Side-chain substitutions at the interface of a minibinder and a thioesterase domain

A tryptophan, set in a β-strand among leucines and valines, is the most distinctive residue of the site considered here. The target is a thioesterase domain-containing protein from a species of Leucobacter, and the design is a 77-residue minibinder that meets it with one strand and two helices.

Target sequence: MEAERVQYFERATYLDVKHAAYGEPEGLGYGEGLLEGFHLLGMIDFLLTSIIEVDDGLNVTPWNYGLDHVRFVSVLRLSDVFRLRVMLSGVQIRPSGTLVSFETSAEVDNRERPGFTATFHSLWTDNSRQGERTAPQQGARGESTNE

Starting binder sequence: GGKSIKIRFRLRDEGSFNAEEFELYIAIVAAFIAAYQRRQGEDLSVEEAREKAKKLVEEALKKAKEKGDPYIDIEIN

This is the structural model for those sequences.
Amino acid sequence: MEAERVQYFERATYLDVKHAAYGEPEGLGYGEGLLEGFHLLGMIDFLLTSIIEVDDGLNVTPWNYGLDHVRFVSVLRLSDVFRLRVMLSGVQIRPSGTLVSFETSAEVDNRERPGFTATFHSLWTDNSRQGERTAPQQGARGESTNE
Amino acid sequence: GGKSIKIRFRLRDEGSFNAEEFELYIAIVAAFIAAYQRRQGEDLSVEEAREKAKKLVEEALKKAKEKGDPYIDIEIN
Repeated sequence: MEAERVQYFERATYLDVKHAAYGEPEGLGYGEGLLEGFHLLGMIDFLLTSIIEVDDGLNVTPWNYGLDHVRFVSVLRLSDVFRLRVMLSGVQIRPSGTLVSFETSAEVDNRERPGFTATFHSLWTDNSRQGERTAPQQGARGESTNE
Repeated sequence: GGKSIKIRFRLRDEGSFNAEEFELYIAIVAAFIAAYQRRQGEDLSVEEAREKAKKLVEEALKKAKEKGDPYIDIEIN
């Protein structure tokens, strides 16, 4: 994680305004290089997909559906070395598409406790049925269909 | 029959991988295997999909290492 990106996140989320209003150090995690938990969560999509190219025989579009069981377990700083651990934990066919679930954690070098743990849900909608340009229902977790 | 799924993972600039990247590749490939099989009416468990994915990823990494490619290619039929 680069310090410049931490600064961009703080500006983009108005943390710089909040810090200034309370007389706190601007940028770089309160002057101590702290990484914001919501910044780390926002990286899940990039960390999962940034290195992937798919010539998709399924012809699907993935949508960020939601998160479950999010816990910020330990504090991370710019000086920490961490990586995303990921495991497929579920695949569920739904009328709106295929719901794919991953268990994720931020594993930190030289530390037993992760930075965070979370379940990440991606909804894969079928483009081959495309006459529908509507994204999946936003923010809703529809009723589960047992397979 | 049906269409194949082709996935490419770009390797790090060093042309190497580590255990965490290995797990990421397996998770993604397993997701495609499981989704593909369930669309075909098969009830492949998540565990079975992960095992199949592991074999495919291991084979693809071996080939990429031998060729010196900066990526790996995986095909799911």

Every structure and change in binding described here is computed rather than measured. Each mutant is built on the running best, initially the starting design, and compared with it. Substitutions are always in the binder, and target residues are identified as such.

(1) The first mutant combines K6→Y and E23→R. K6, on the strand, pairs its backbone with target D55, while E23, on the first helix, forms a salt bridge with target R85. The change seems to hurt predicted binding. Y6 keeps the backbone pairing, but R23 puts a positive charge beside target R85, so the likelier cause is an attraction turned into a repulsion.

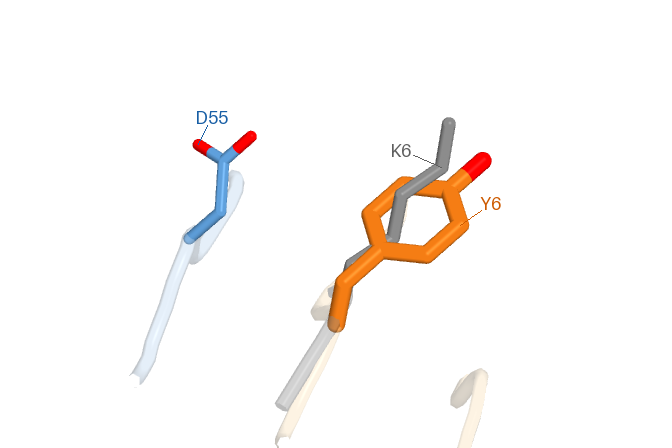
K6→Y beside target D55, with the old side chain in gray, the new one in orange and the target in blue. Throughout, dashed lines are the polar contacts of just the one model drawn; some don't hold up in repeat predictions, and the text doesn't count them.

(2) I28→L and R39→E alter the first helix, where I28 rests on target I52 and R39 bonds to the target's L58 backbone and D126 carboxylate. Predicted binding worsens. L28 only grazes its target neighbours, and E39 faces target D126 with a like charge. Looser packing and repulsion may both contribute.

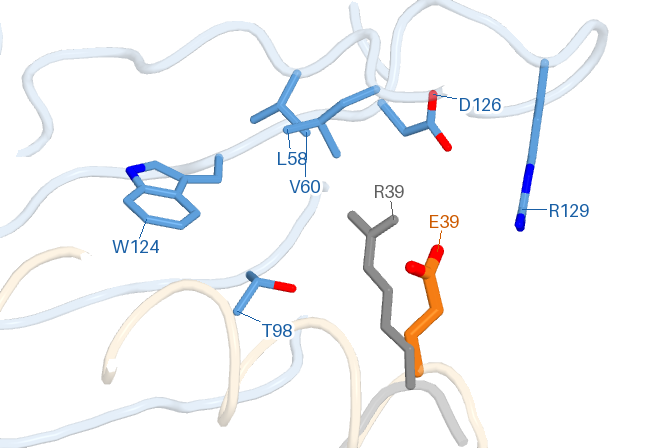
R39→E among target L58, V60, W124 and D126.

(3) I28→V, A30→M and V46→L change residues that touch, respectively, target I52, target L88 and the target stretch L88 to G90. Grafting them onto the running best loosens its modelled grip. V28 and M30 keep their partners, but L46 retains only target S89, and binder R50 stops packing against target M87. The second helix, which carries positions 46 and 50, probably sits less well.

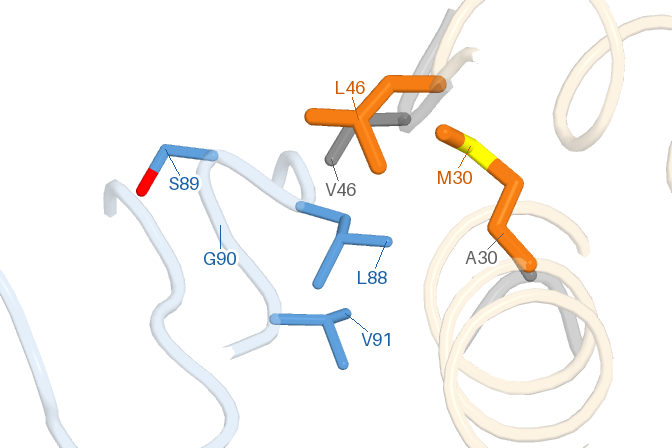
V46→L and A30→M beside target L88, S89, G90 and V91.

(4) K6→Y and R8→Y replace strand residues that pair with target D55 and E53. Next to the running best, this mutant is predicted to bind far worse. Both backbone hydrogen bonds survive, although Y6 no longer lies against target D55. The contacts hardly explain so large a loss, but removing two positive charges beside an acidic strand may matter.

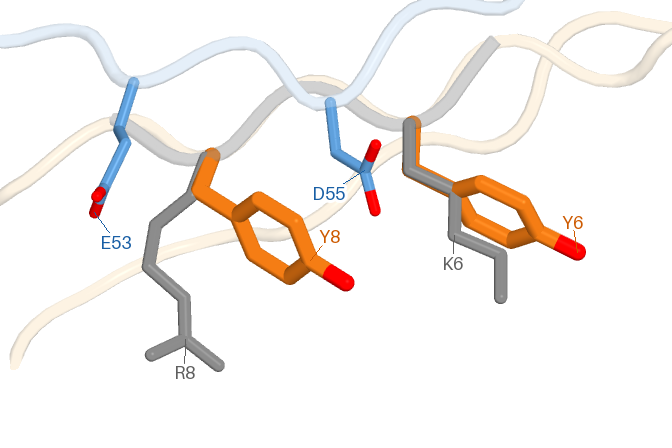
R8→Y and K6→Y opposite target E53 and D55.

(5) L24→W and A27→L enlarge two first-helix residues, one touching target L48 and V86, the other target V86, M87 and F102. The pair appears to impair predicted binding severely. The binder can no longer be placed reliably, which suggests that one or both side chains are too large for this closely fitted face.

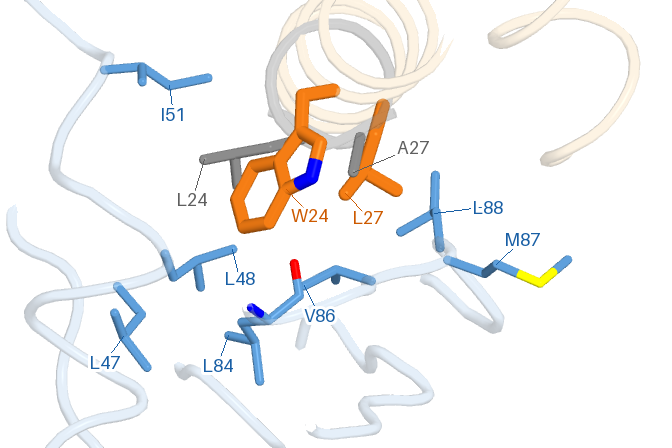
L24→W and A27→L near target L48, I51, V86 and M87.

(6) F32→L replaces a ring lying against target V54, L58 and W124, and A34→D replaces a methyl group on target V91. For this binder, the pair greatly hinders computed binding. No dependable pose emerges. Lost aromatic packing and a charge on a nonpolar surface are both plausible causes.

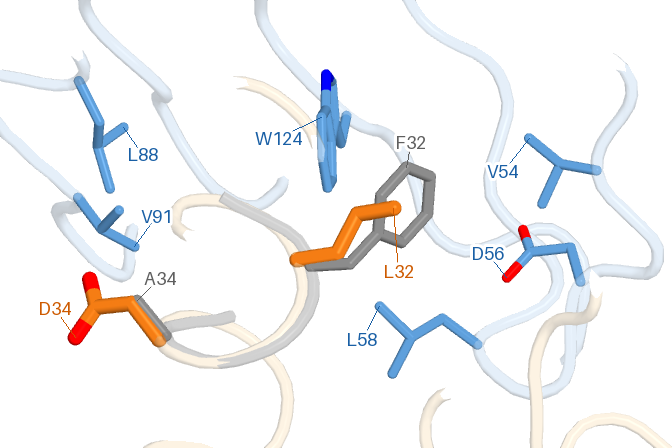
F32→L and A34→D, overlaid on the earlier design's pose, with target V54, L58, V91 and W124.

(7) E23→D, A31→I and R50→A come together. E23 pairs with target R85, A31 touches target F102 and W124, and R50 contacts target M87 and the target L88 backbone. The change seems to do little to predicted binding. The salt bridge and R50's contacts disappear, but the binder shifts, bringing I31 against target T98 and W124 and binder D13 into a salt bridge with target R83. These gains may offset the losses.

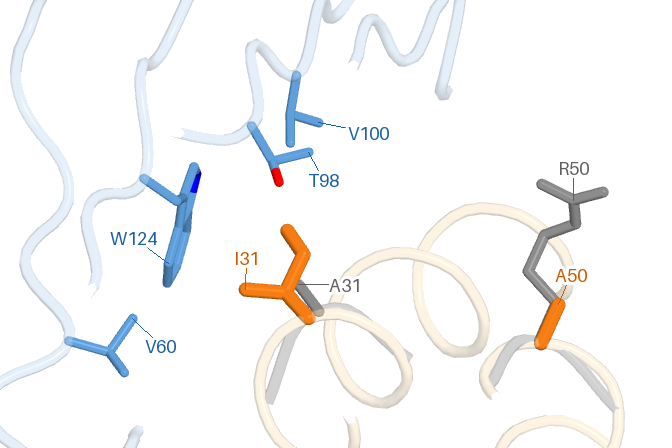
A31→I and R50→A, with the old binder overlaid on the new pose and target V60, T98, V100 and W124 drawn.

(8) K3→D changes a loop residue with no stable target contact, and A27→S adds a hydroxyl against target V86, M87 and F102. Modelled binding worsens. S27 hydrogen-bonds to the target backbone at V86 and L88, yet binder L24, A30 and R38 each lose a contact. The new bonds may come at the expense of the helix's overall fit.

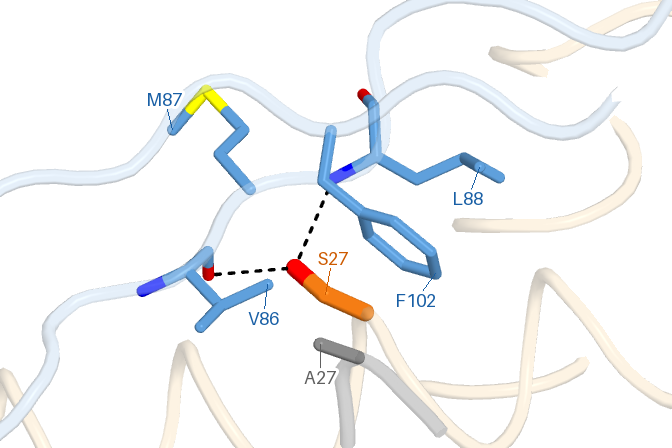
A27→S beside target V86, M87, L88 and F102.

(9) A31→W and R39→H replace the alanine on target F102 and W124 and the arginine bonded to target L58 and D126. Grafting them onto the running best greatly loosens its predicted grip. The pose becomes uncertain. Crowding by the indole is a likely cause, though its effect cannot be separated from that of the histidine.

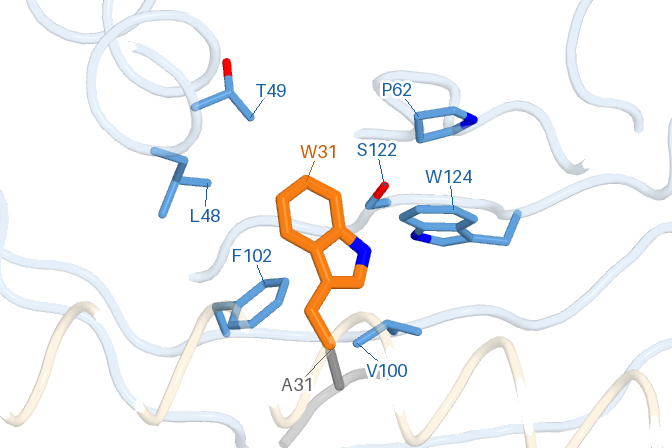
A31→W among target L48, V100, F102 and W124.

(10) R8→Q, at the strand position paired with target E53, accompanies A31→I, facing target F102 and W124. Next to the running best, this mutant is expected to bind far worse, and it has no reliable pose. Since I31 is tolerated in the shifted mutant 7, its bulk may be acceptable only in some settings, or the lost charge at position 8 may be responsible.

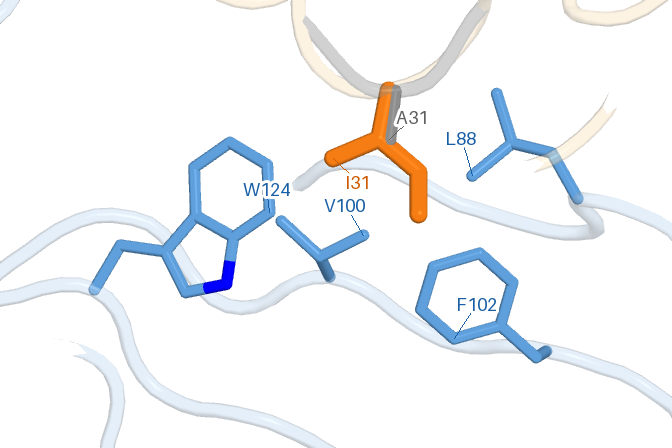
A31→I, overlaid on the earlier design's pose, with target L88, V100, F102 and W124.

(11) S4→N alters a loop residue that brushes target D55 and G57, and Y36→F removes the hydroxyl from a ring on target L58. The pair appears to have essentially no effect on predicted binding. N4 stays peripheral and F36 keeps the contact, suggesting that the hydroxyl adds little.

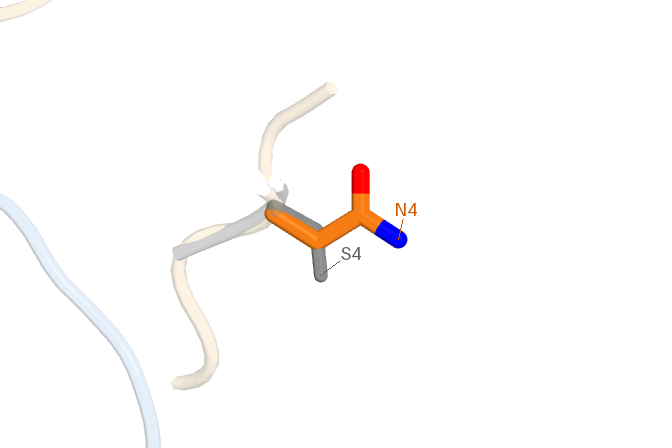
S4→N, with no target residue near enough to be drawn.

(12) E20→V, Q37→L and R39→K all lie in the first helix. E20 forms a salt bridge with target R83 but sits near target E107, Q37 has no regular partner, and R39 bonds to target L58 and D126. For this binder, the trio helps predicted binding, and the mutant becomes the running best. V20 lies against target R83 and R85, L37 remains free, and K39 makes only glancing contacts. Binder R10 and L24 gain contacts with target S50 and I51, respectively. Exchanging a repulsion for nonpolar packing at position 20 may explain the gain, though no substitution is tested alone.

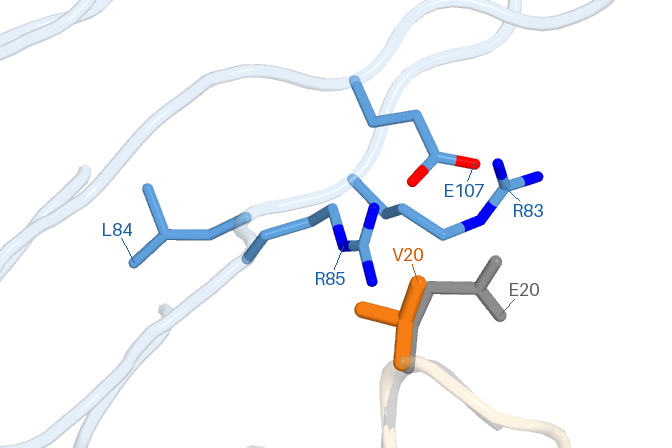
E20→V beside target R83, L84, R85 and E107.

(13) On this new background, A30→V, A35→Y and Y36→H change residues touching target L88, W124 and L58, respectively. The change seems to hurt predicted binding badly. V30 keeps its partner and Y35 also reaches target V60, but H36 disengages, and binder V46 and R50 lose packing. Added bulk under the first helix may lift the second away.

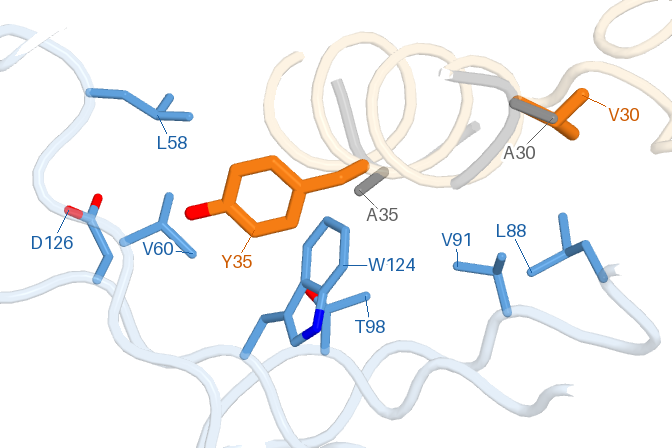
A35→Y and A30→V with target V60, L88, V91 and W124.

(14) Y25→W, A27→L and A34→K replace the residues on target I51, on target V86, M87 and F102, and on target V91. Computed binding worsens sharply. The binder shifts: W25 merely skims target L88, L27 moves to target V91, and K34 finds no steady partner. As in mutant 5, leucine at position 27 may not fit, although its companions could share the blame.

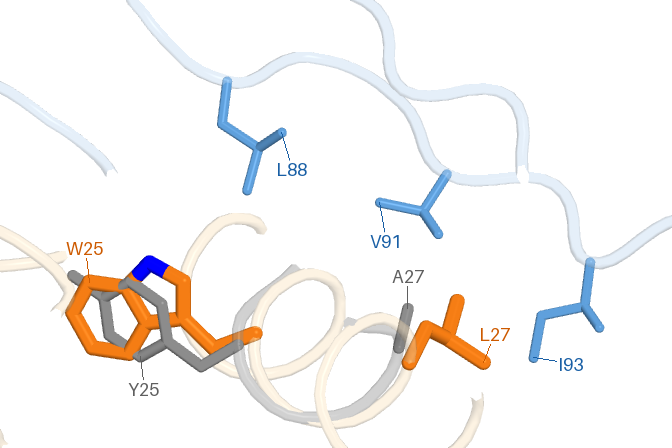
A27→L and Y25→W, with the old binder overlaid on the new pose and target L88, V91 and I93 drawn.

(15) L24→H changes a residue against target L48, I51 and V86, and Y36→K replaces the ring on target L58. Grafting them onto the running best improves its predicted grip, and both are carried forward. H24 keeps all three contacts and adds a hydrogen bond to the target L48 backbone, while K36 scarcely reaches target L58. Binder I28 now meets target L48 and I52, and binder K39 pairs with target D126. A hydrogen bond gained without loss of packing is a plausible reason, but the credit belongs to the pair.

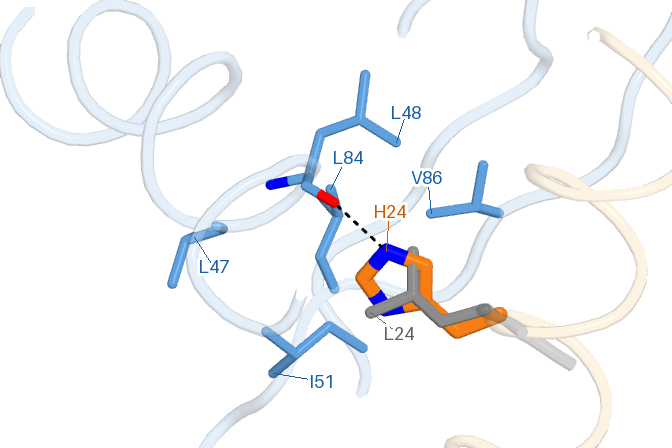
L24→H among target L47, L48, I51 and V86.

(16) F17→V alters a loop residue without a lasting target contact, and K39→Q replaces the lysine paired with target D126. Next to the running best, this mutant is predicted to bind about equally well, and it is not kept. V17 remains free, and Q39 hydrogen-bonds to target T98, perhaps compensating for the salt bridge.

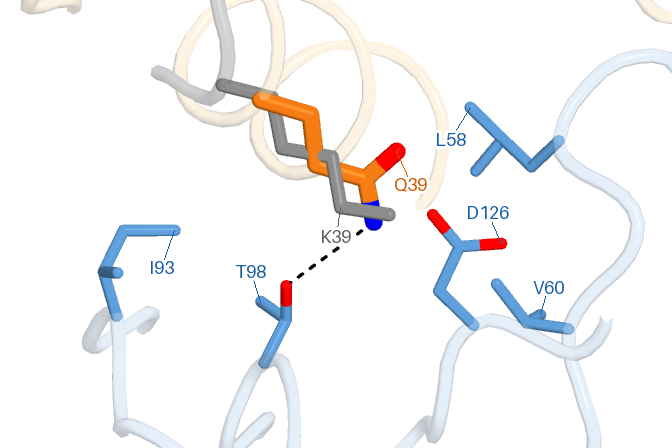
K39→Q near target L58, I93, T98 and D126.

(17) R8→M, V20→I and Y25→P change residues contacting target E53, target R83 and R85, and target I51, respectively. They appear to impair modelled binding. M8 preserves the backbone pairing, but I20 makes only light contact, P25 has no stable partner, and binder H24 and K39 each lose an interaction. Proline may distort the helix, though the other substitutions could also contribute.

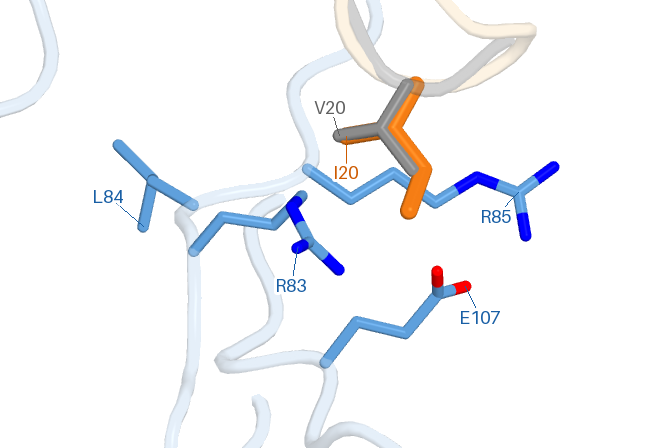
V20→I beside target R83, L84, R85 and E107.

The best design overall is mutant 15, which carries E20→V, L24→H, Y36→K, Q37→L and R39→K. Its interface is modelled with confidence, and it is predicted to bind far better than the starting design.

Final binder sequence: GGKSIKIRFRLRDEGSFNAVEFEHYIAIVAAFIAAKLRKQGEDLSVEEAREKAKKLVEEALKKAKEKGDPYIDIEIN

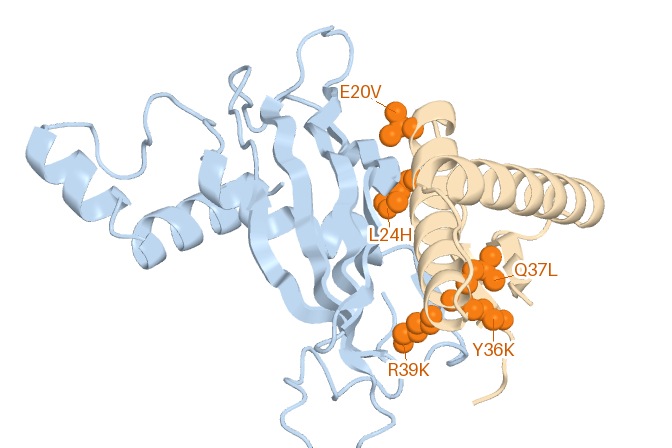
The final complex, with the target in pale blue, the binder in pale orange and the side chains that differ from the start as orange spheres.

The predictions favor a binder that pairs strand positions 6, 8 and 10 with the target backbone at D55, E53 and I51, and lays a helix closely across the adjoining hydrophobic surface. On that helix they favor alanines at 27, 31, 34 and 35, facing target V86, F102, V91 and W124, with larger packing residues at 25, 28 and 32. Position 20 suits valine against target R83 and R85, and position 24 suits a histidine that both packs and hydrogen-bonds. Position 39 accepts arginine, lysine or glutamine, position 36 need not be aromatic, and valine at 46 seats the second helix on target L88 to G90.

Because the substitutions come in groups, the cautions are inferences. The predictions argue against like charges beside target R85 or D126, removal of the strand's positive charges, proline within the first helix, charge at position 34 and, most consistently, added bulk on the helix's alanine face.